# Shaping a minibinder for a sigma-70 family factor

The starting design is a 70-residue helical minibinder that rests two of its helices against a bacterial RNA polymerase sigma factor of the sigma-70 family.

Target sequence: MNASDNHKDIRSDICDETLFSSLFTKYAKDLHDFLYYKYGERLNPQDKVQEAFIKLWENCGKVSPSKAKSYLFTVANNLMLNAVAHEKVVLKYQKLKPKSHTNEDPEFLMQENQYMKKLQTAIANLTEAQRTAFLLNRIEGKKHREIADMLGISTKAVEKRIYSALNKLREDIKEL

Starting binder: DILDVLRKLLDAVTNPNIKDIIRELIKFFENLEKHKDSMDYEEYKAKYYVIIIIIIVLLSIIFDDDDDDQ

This is the structural model for those sequences.
């Protein structure tokens, strides 16, 4: 009787609140960390995580549970790409309306240490791909294959991104 | 806990430029903690993450370095 009783039909689709909640518990942190290390805090990765889960819920009958992870990462990344594009438009209009924004009067205050500034600049000089893979590995402890699965790329590509990031950091900070 | 890690790292490191970075991290973290109740939580969290990222980058550079790849 498994086929007709089948537990899959008993609402193992994403529209089941228990399954949806488990997807949030399973992927929300990884999704946030992916967006944060790729795009930074300024464009509010937590909001994009929430929007991605809202979109998954809105399309829960159309997305299979086996595709939920890739759907979430694709939607969240696209939300961030739209936010990046919108920010560029806003900054362009703000530049046409002059303000003291370009007034670089220094304020506070890790800036007094030239070596700290060099280190922060080196981190900012990593490409988004390098920074994302490197920080997921070193801060979040993700193994190369886990990162490959998260990003939809090969394990070799992850290894190359991590080693490229480390080499670039060393090159940029060689006076240290 | 972070201060303890930073102070131990300060004692272990011999490069004076890296020691200066660690001293600045200690000062920054102490100031962050001193003012955390008066700042917005998202601002606190963002600054905390910056400290963590810098520490991890330093550890990666110091300990993945050289060694002995001859």

Binder helix 2 lies along target N113, Y115 and M116. Helix 3 presents isoleucines and a valine to a hydrophobic surface that includes target L119, I123 and I139, while binder D64 and D65 form salt bridges with target R138 and R170.

All structures and outcomes here come from computation, and no affinity has been measured. Each step mutates the template, meaning the best design so far, and is compared with it.

## 1. What happens with tyrosine at binder position 17?

N17Y leaves predicted binding about the same. In helix 2, the asparagine packs against target Y115 and hydrogen bonds to it. Tyrosine loses that bond but also reaches target L176, while helix 3 sheds some packing. The gains and losses may cancel, and the template keeps N17.

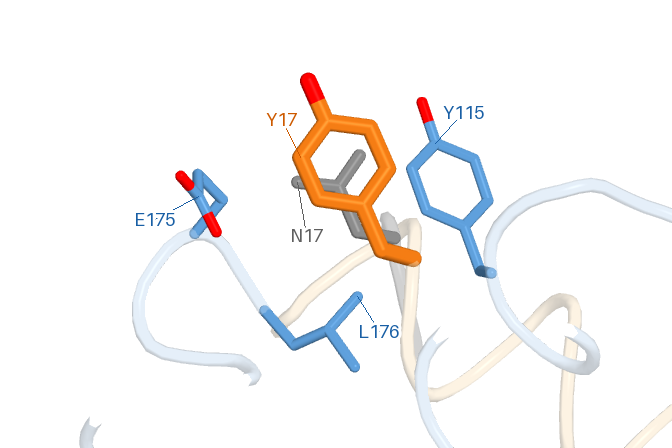
N17Y beside target Y115, E175 and L176, with the old side chain gray, the new one orange and target residues blue. Dashes in these pictures mark polar contacts in a single prediction; only those that persist from model to model count as bonds in the text.

## 2. How does the binder respond to E24K/I56L?

E24K/I56L is expected to hurt and is dropped. In the template, E24 of helix 2 rests on target N113, and I56 of helix 3 on target R138 and I139. The mutant cannot be placed reliably, so it is unclear whether the charge reversal or the altered branching matters more.

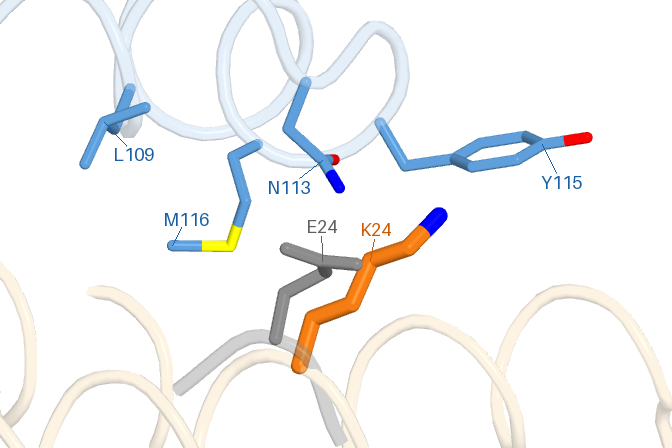
E24K with target L109, N113, Y115 and M116.

## 3. What does proline do at position 18?

I18P makes little predicted difference and is not kept. The isoleucine, in helix 2, only grazes target L176, so there may be little contact to lose. Proline can disturb a helix, however, and the mutant's pose is too uncertain to interpret.

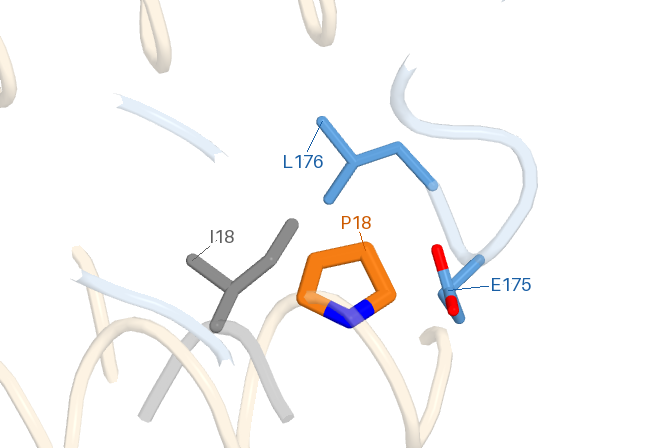
I18P with target E175 and L176.

## 4. What comes of introducing two histidines?

With N17H/Y49H, predicted binding is stronger, and this becomes the template. H17 gives up the hydrogen bond to target Y115 but still packs there, and it now packs on target L176 and bonds to its backbone. In helix 3, H49 meets target Y36 as the tyrosine did.

Binder S60 and I61 also gain backbone hydrogen bonds with target R170, though I52 and I53 lose some packing. A compact ring that can both pack and bond may suit position 17, but neither histidine is tested alone.

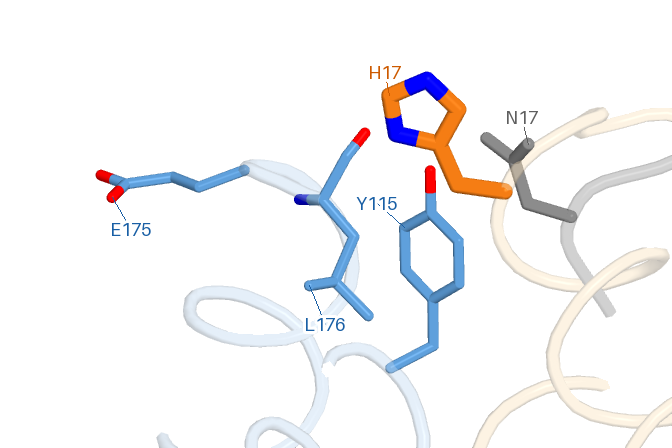
N17H with target Y115, E175 and L176.

## 5. How do two small changes in helix 3 fare?

I52V/S60T weakens predicted binding, so the template stands. I52 only brushes target I139, whereas S60 packs against target F134 and makes a backbone hydrogen bond with target R170. Threonine's extra methyl group might crowd that spot, but the mutant has no dependable pose to check, and the valine could contribute.

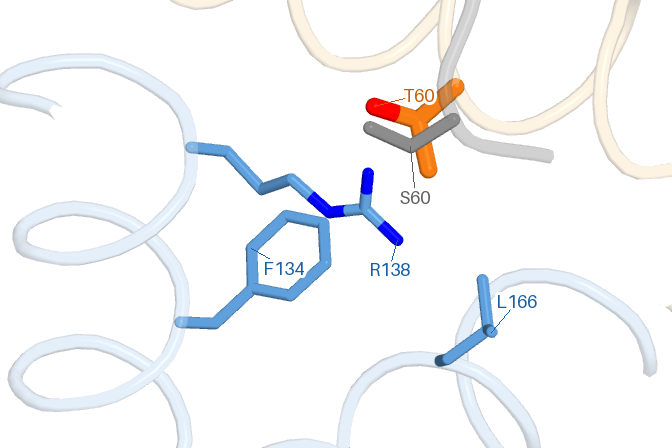
S60T with target F134, R138 and L166.

## 6. Does the charge at position 69 matter?

D69N is predicted to be neutral and is left out. The aspartate, in the binder's tail, lies against target K143 and hydrogen bonds to the backbone of target H144. Asparagine retains only a light touch on H144, while binder D20 gains a backbone hydrogen bond with target N113. The tail contact appears dispensable.

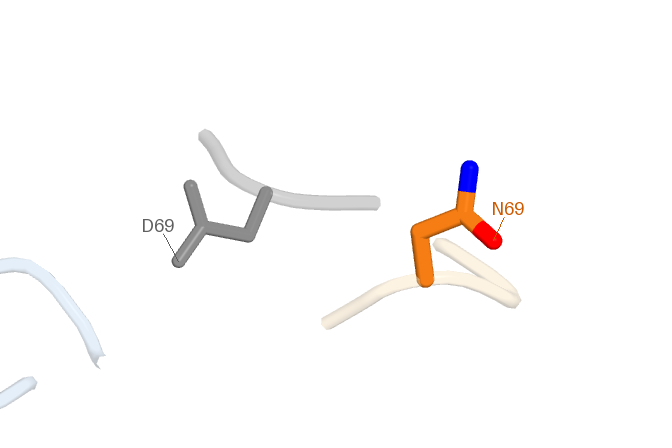
D69N, with the old binder laid onto the new pose and no target residue near enough to draw.

## 7. What follows from I54L/D66P?

I54L/D66P is expected to help, and both mutations join the template. In helix 3, I54 is by now packing on target M116 and Q120, and leucine reaches target L119 as well. In the tail, D66 hardly meets target R138, whereas proline packs on target Y163 and L166. Binder D64 also regains its salt bridge with R138.

Leucine may fit the hydrophobic patch better, and proline may steady the tail, but their shares cannot be separated.

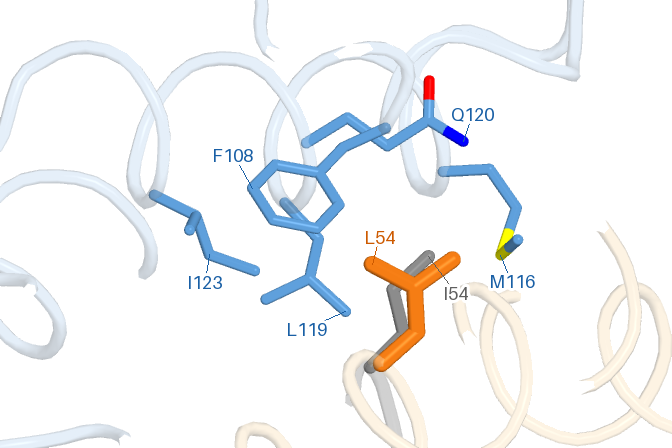
I54L with target F108, M116, L119, Q120 and I123.

## 8. What if positions 24 and 54 become methionine and phenylalanine?

Predicted binding is weaker with E24M/L54F, which is set aside. M24 touches target N113 and M116 just as the glutamate does. F54 keeps leucine's partners and adds target I123. These contacts do not explain the decline, though the lost charge or the bulkier ring could be involved.

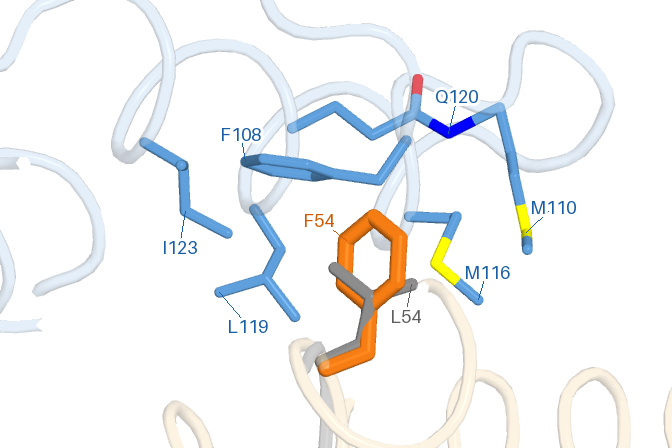
L54F with target F108, M110, M116, L119, Q120 and I123.

## 9. How does aspartate behave at position 54?

L54D is expected to hurt, and leucine stays. Aspartate still touches target L119 and hydrogen bonds to target Q120, but it no longer packs on target M116 or Q120. Binder S60 regains contact with target F134. The likely lesson is that a hydrogen bond does not repay lost packing and a charge placed among nonpolar side chains.

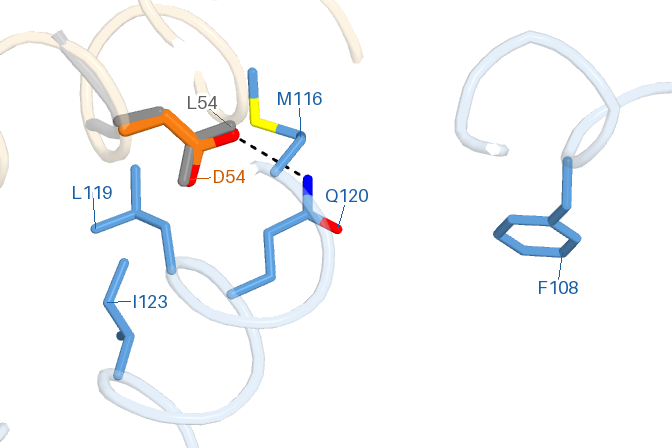
L54D with target F108, M116, L119, Q120 and I123.

## 10. What does reversing the charge at position 65 do?

D65K leaves predicted binding essentially unchanged and is not adopted. This tail aspartate pairs with target R170 in the starting design, but it has no lasting target contact in the current template. Neither does lysine, which probably explains why the charge matters so little.

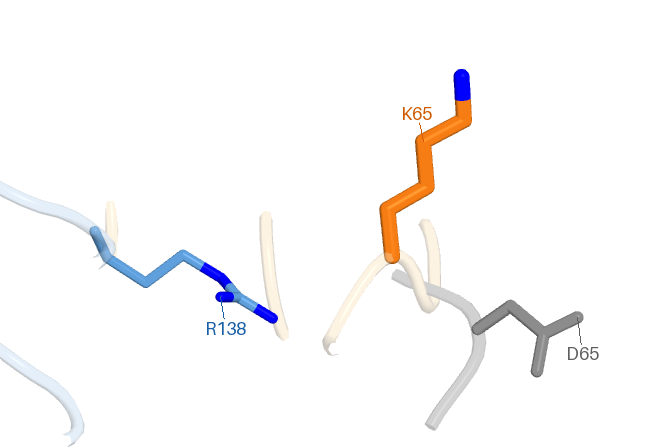
D65K with target R138.

## 11. What is the effect of L25P/L54A?

L25P/L54A gives weaker predicted binding and is discarded. Both leucines pack on target M116. Proline in helix 2 makes no steady contact, and alanine only skims target M116, L119 and I123. Binder L58 picks up target Y115 and L119, but binder H17 and D20 lose their packing. A distorted helix, an underfilled patch or both could be responsible.

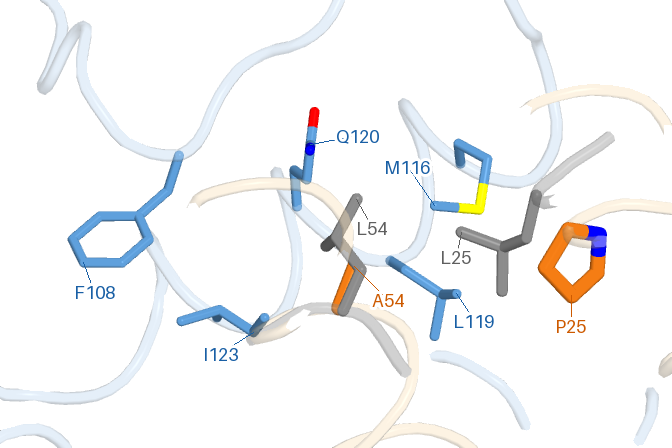
L54A, from the L25P/L54A mutant, with target F108, M116, L119, Q120 and I123.

## 12. How do histidine at 56 and arginine at 70 compare with the template?

I56H/Q70R comes out about level in predicted binding, and the template is unchanged. In helix 3, histidine keeps isoleucine's contact with target I139 but not with target R138. The terminal glutamine brushes target N137 and K142 to H144, while arginine finds no regular partner. Binder H17 also loses its packing on target L176. Together these losses seem tolerable.

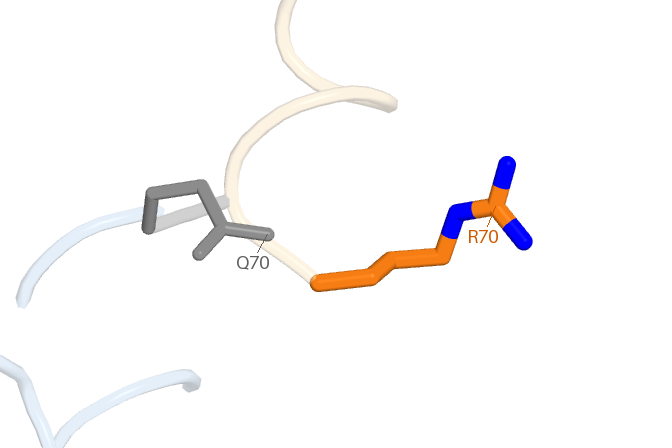
Q70R, with the old binder laid onto the new pose and no target residue within drawing range.

## 13. What does lysine do at position 20?

D20K strengthens predicted binding and enters the template. In helix 2, aspartate only packs against target Y115, whereas lysine both packs and hydrogen bonds there. Its long chain can plausibly lie along the ring while placing a donor at the tip.

Binder I18 also gains target I173, and binder V57 trades target L169 for F134. With only one mutation made, the benefit belongs to K20, whether directly or through these shifts.

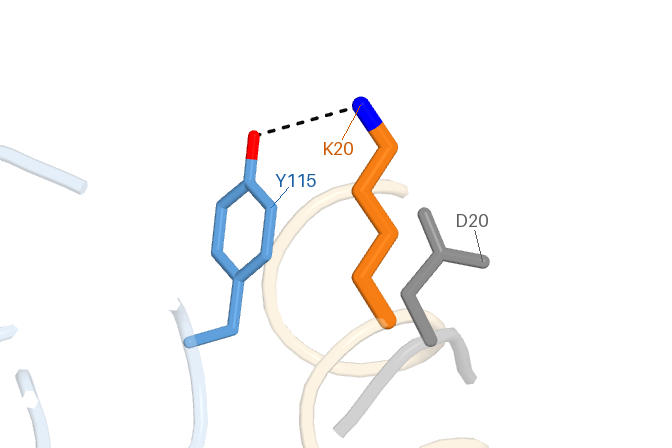
D20K with target Y115.

## 14. What if two polar positions turn hydrophobic?

With H17L/S60M, predicted binding is much weaker, and neither is kept. L17 packs on target Y115 and L176 but lacks histidine's hydrogen bond to the L176 backbone. M60 packs on target F134 and R138 and keeps the backbone bond with target R170, but loses serine's hydrogen bond to R138.

Binder D64 gains a salt bridge with R170. Even so, the added contacts apparently cannot replace the lost polar ones, and either site could be the cause.

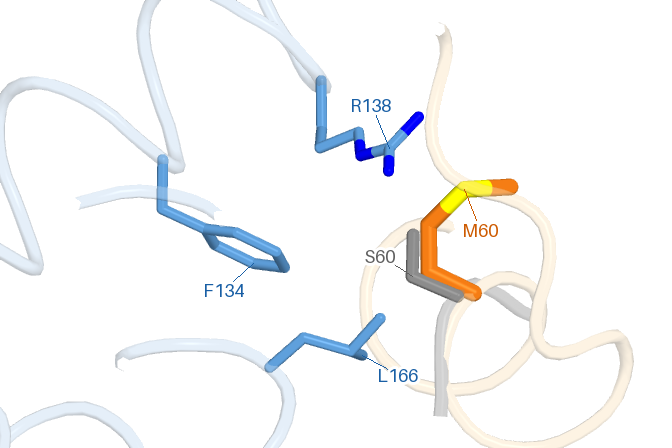
S60M with target F134, R138 and L166.

## 15. How does the design take E24P/P66L?

E24P/P66L is expected to hurt, so it goes no further. In this template, E24 hydrogen bonds to the backbone of target Q114, Y115 and M116. Proline packs on Y115 and M116 but makes none of those bonds. P66 now only grazes target R170, and leucine there has no stable contact.

Binder K20 and S60 lose their bonds with Y115 and R170 respectively, while binder I21 gains target I173. Removing the glutamate and straining helix 2 is a plausible cause, though the tail change may contribute.

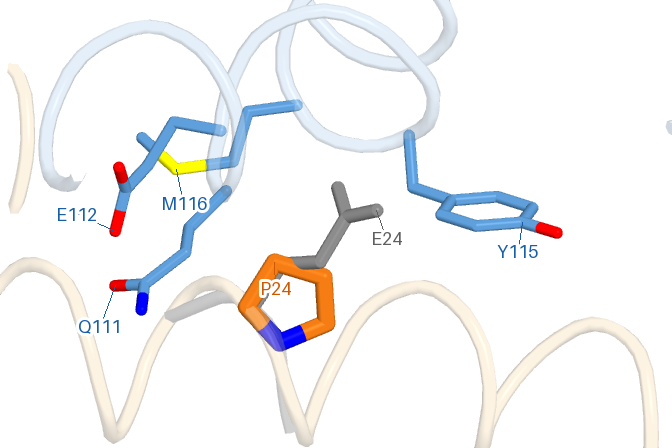
E24P with target Q111, E112, Y115 and M116, the old binder laid onto the new pose.

## 16. What happens with methionine at 28 and tryptophan at 54?

Predicted binding is far weaker for F28M/L54W, which is not carried forward. In helix 2, F28 packs on target M116, which methionine scarcely reaches. W54 keeps leucine's partners and adds target I123, but binder E24 loses its bonds to the backbone of target Q114 and Y115, and binder I18 leaves target I173. The large ring may push helix 2 out of place, or the loss of F28 may loosen it.

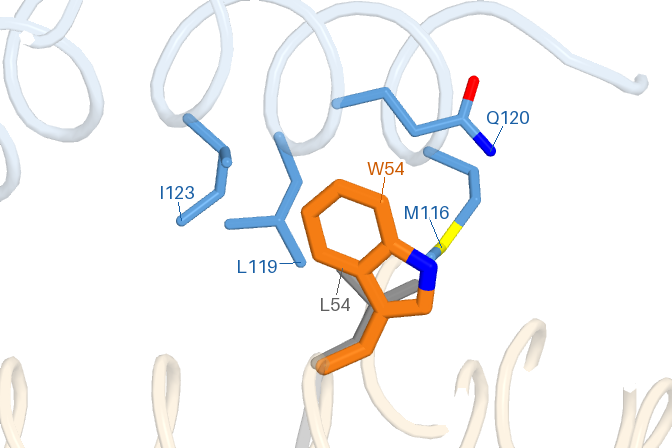
L54W with target M116, L119, Q120 and I123.

## 17. Where does I53L/S60W leave helix 3?

I53L/S60W is expected to hurt severely, and the template is retained. I53 packs on target Y36 and I139, and S60 hydrogen bonds with target R138 and R170. No trustworthy pose emerges for the mutant. Tryptophan may be too large for the serine's site, which would fit the results with threonine and methionine, but each comes with a second mutation.

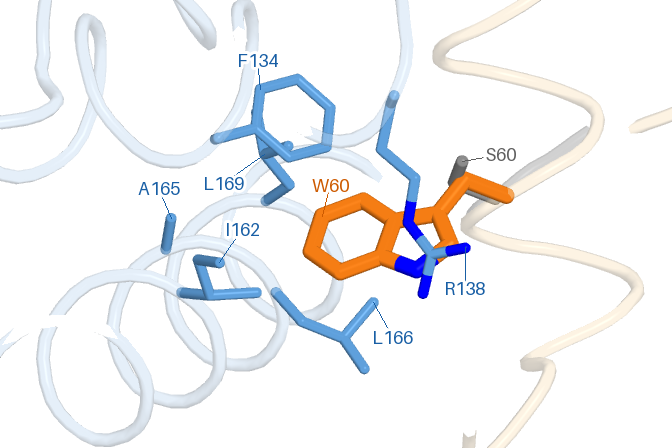
S60W with target F134, R138, I162, A165, L166 and L169.

## Which design comes out ahead?

The best design is the template from step 13, carrying N17H/D20K/Y49H/I54L/D66P. Its interface is confidently modelled, and its predicted binding is much stronger than that of the start.

Final binder: DILDVLRKLLDAVTNPHIKKIIRELIKFFENLEKHKDSMDYEEYKAKYHVIIILIIVLLSIIFDDPDDDQ

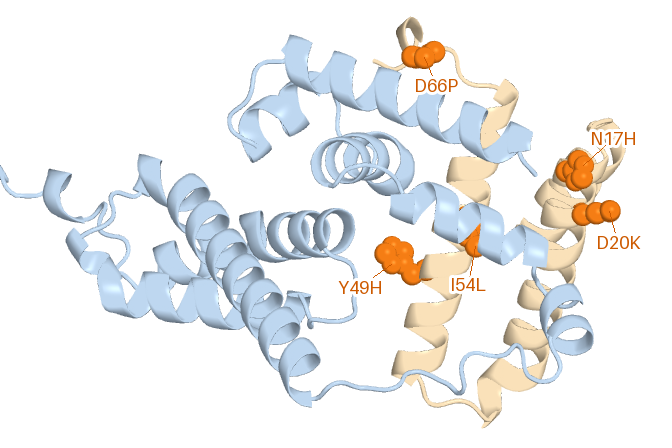
The whole final complex, with the target pale blue, the binder pale orange and side chains that differ from the start as orange spheres.

## What does this target want from a binder?

The predictions favor a hydrophobic center with polar contacts at its edges. Binder L25, F28 and L54 cover target M116, while I53, I56, V57 and I61 pack across target I123, F134, I139, L169 and I173, and H49 rests on target Y36. At position 54 they favor a medium-sized aliphatic residue such as leucine. Aspartate is unfavorable by itself, and alanine, phenylalanine and tryptophan each appear in weaker double mutants.

Along helix 2, they favor side chains that both pack and hydrogen bond: histidine at 17 for target L176, lysine at 20 for target Y115, and glutamate at 24 for the backbone of target Q114 to M116. Near target R138 and R170, the favored pairing is a small serine at 60 with aspartate at 64.

The double mutants suggest avoiding anything larger at binder position 60, any replacement of E24, and proline at 24 or 25. Proline at 66 belongs to the favored design, while the changes tried at tail positions 65, 69 and 70 make little predicted difference.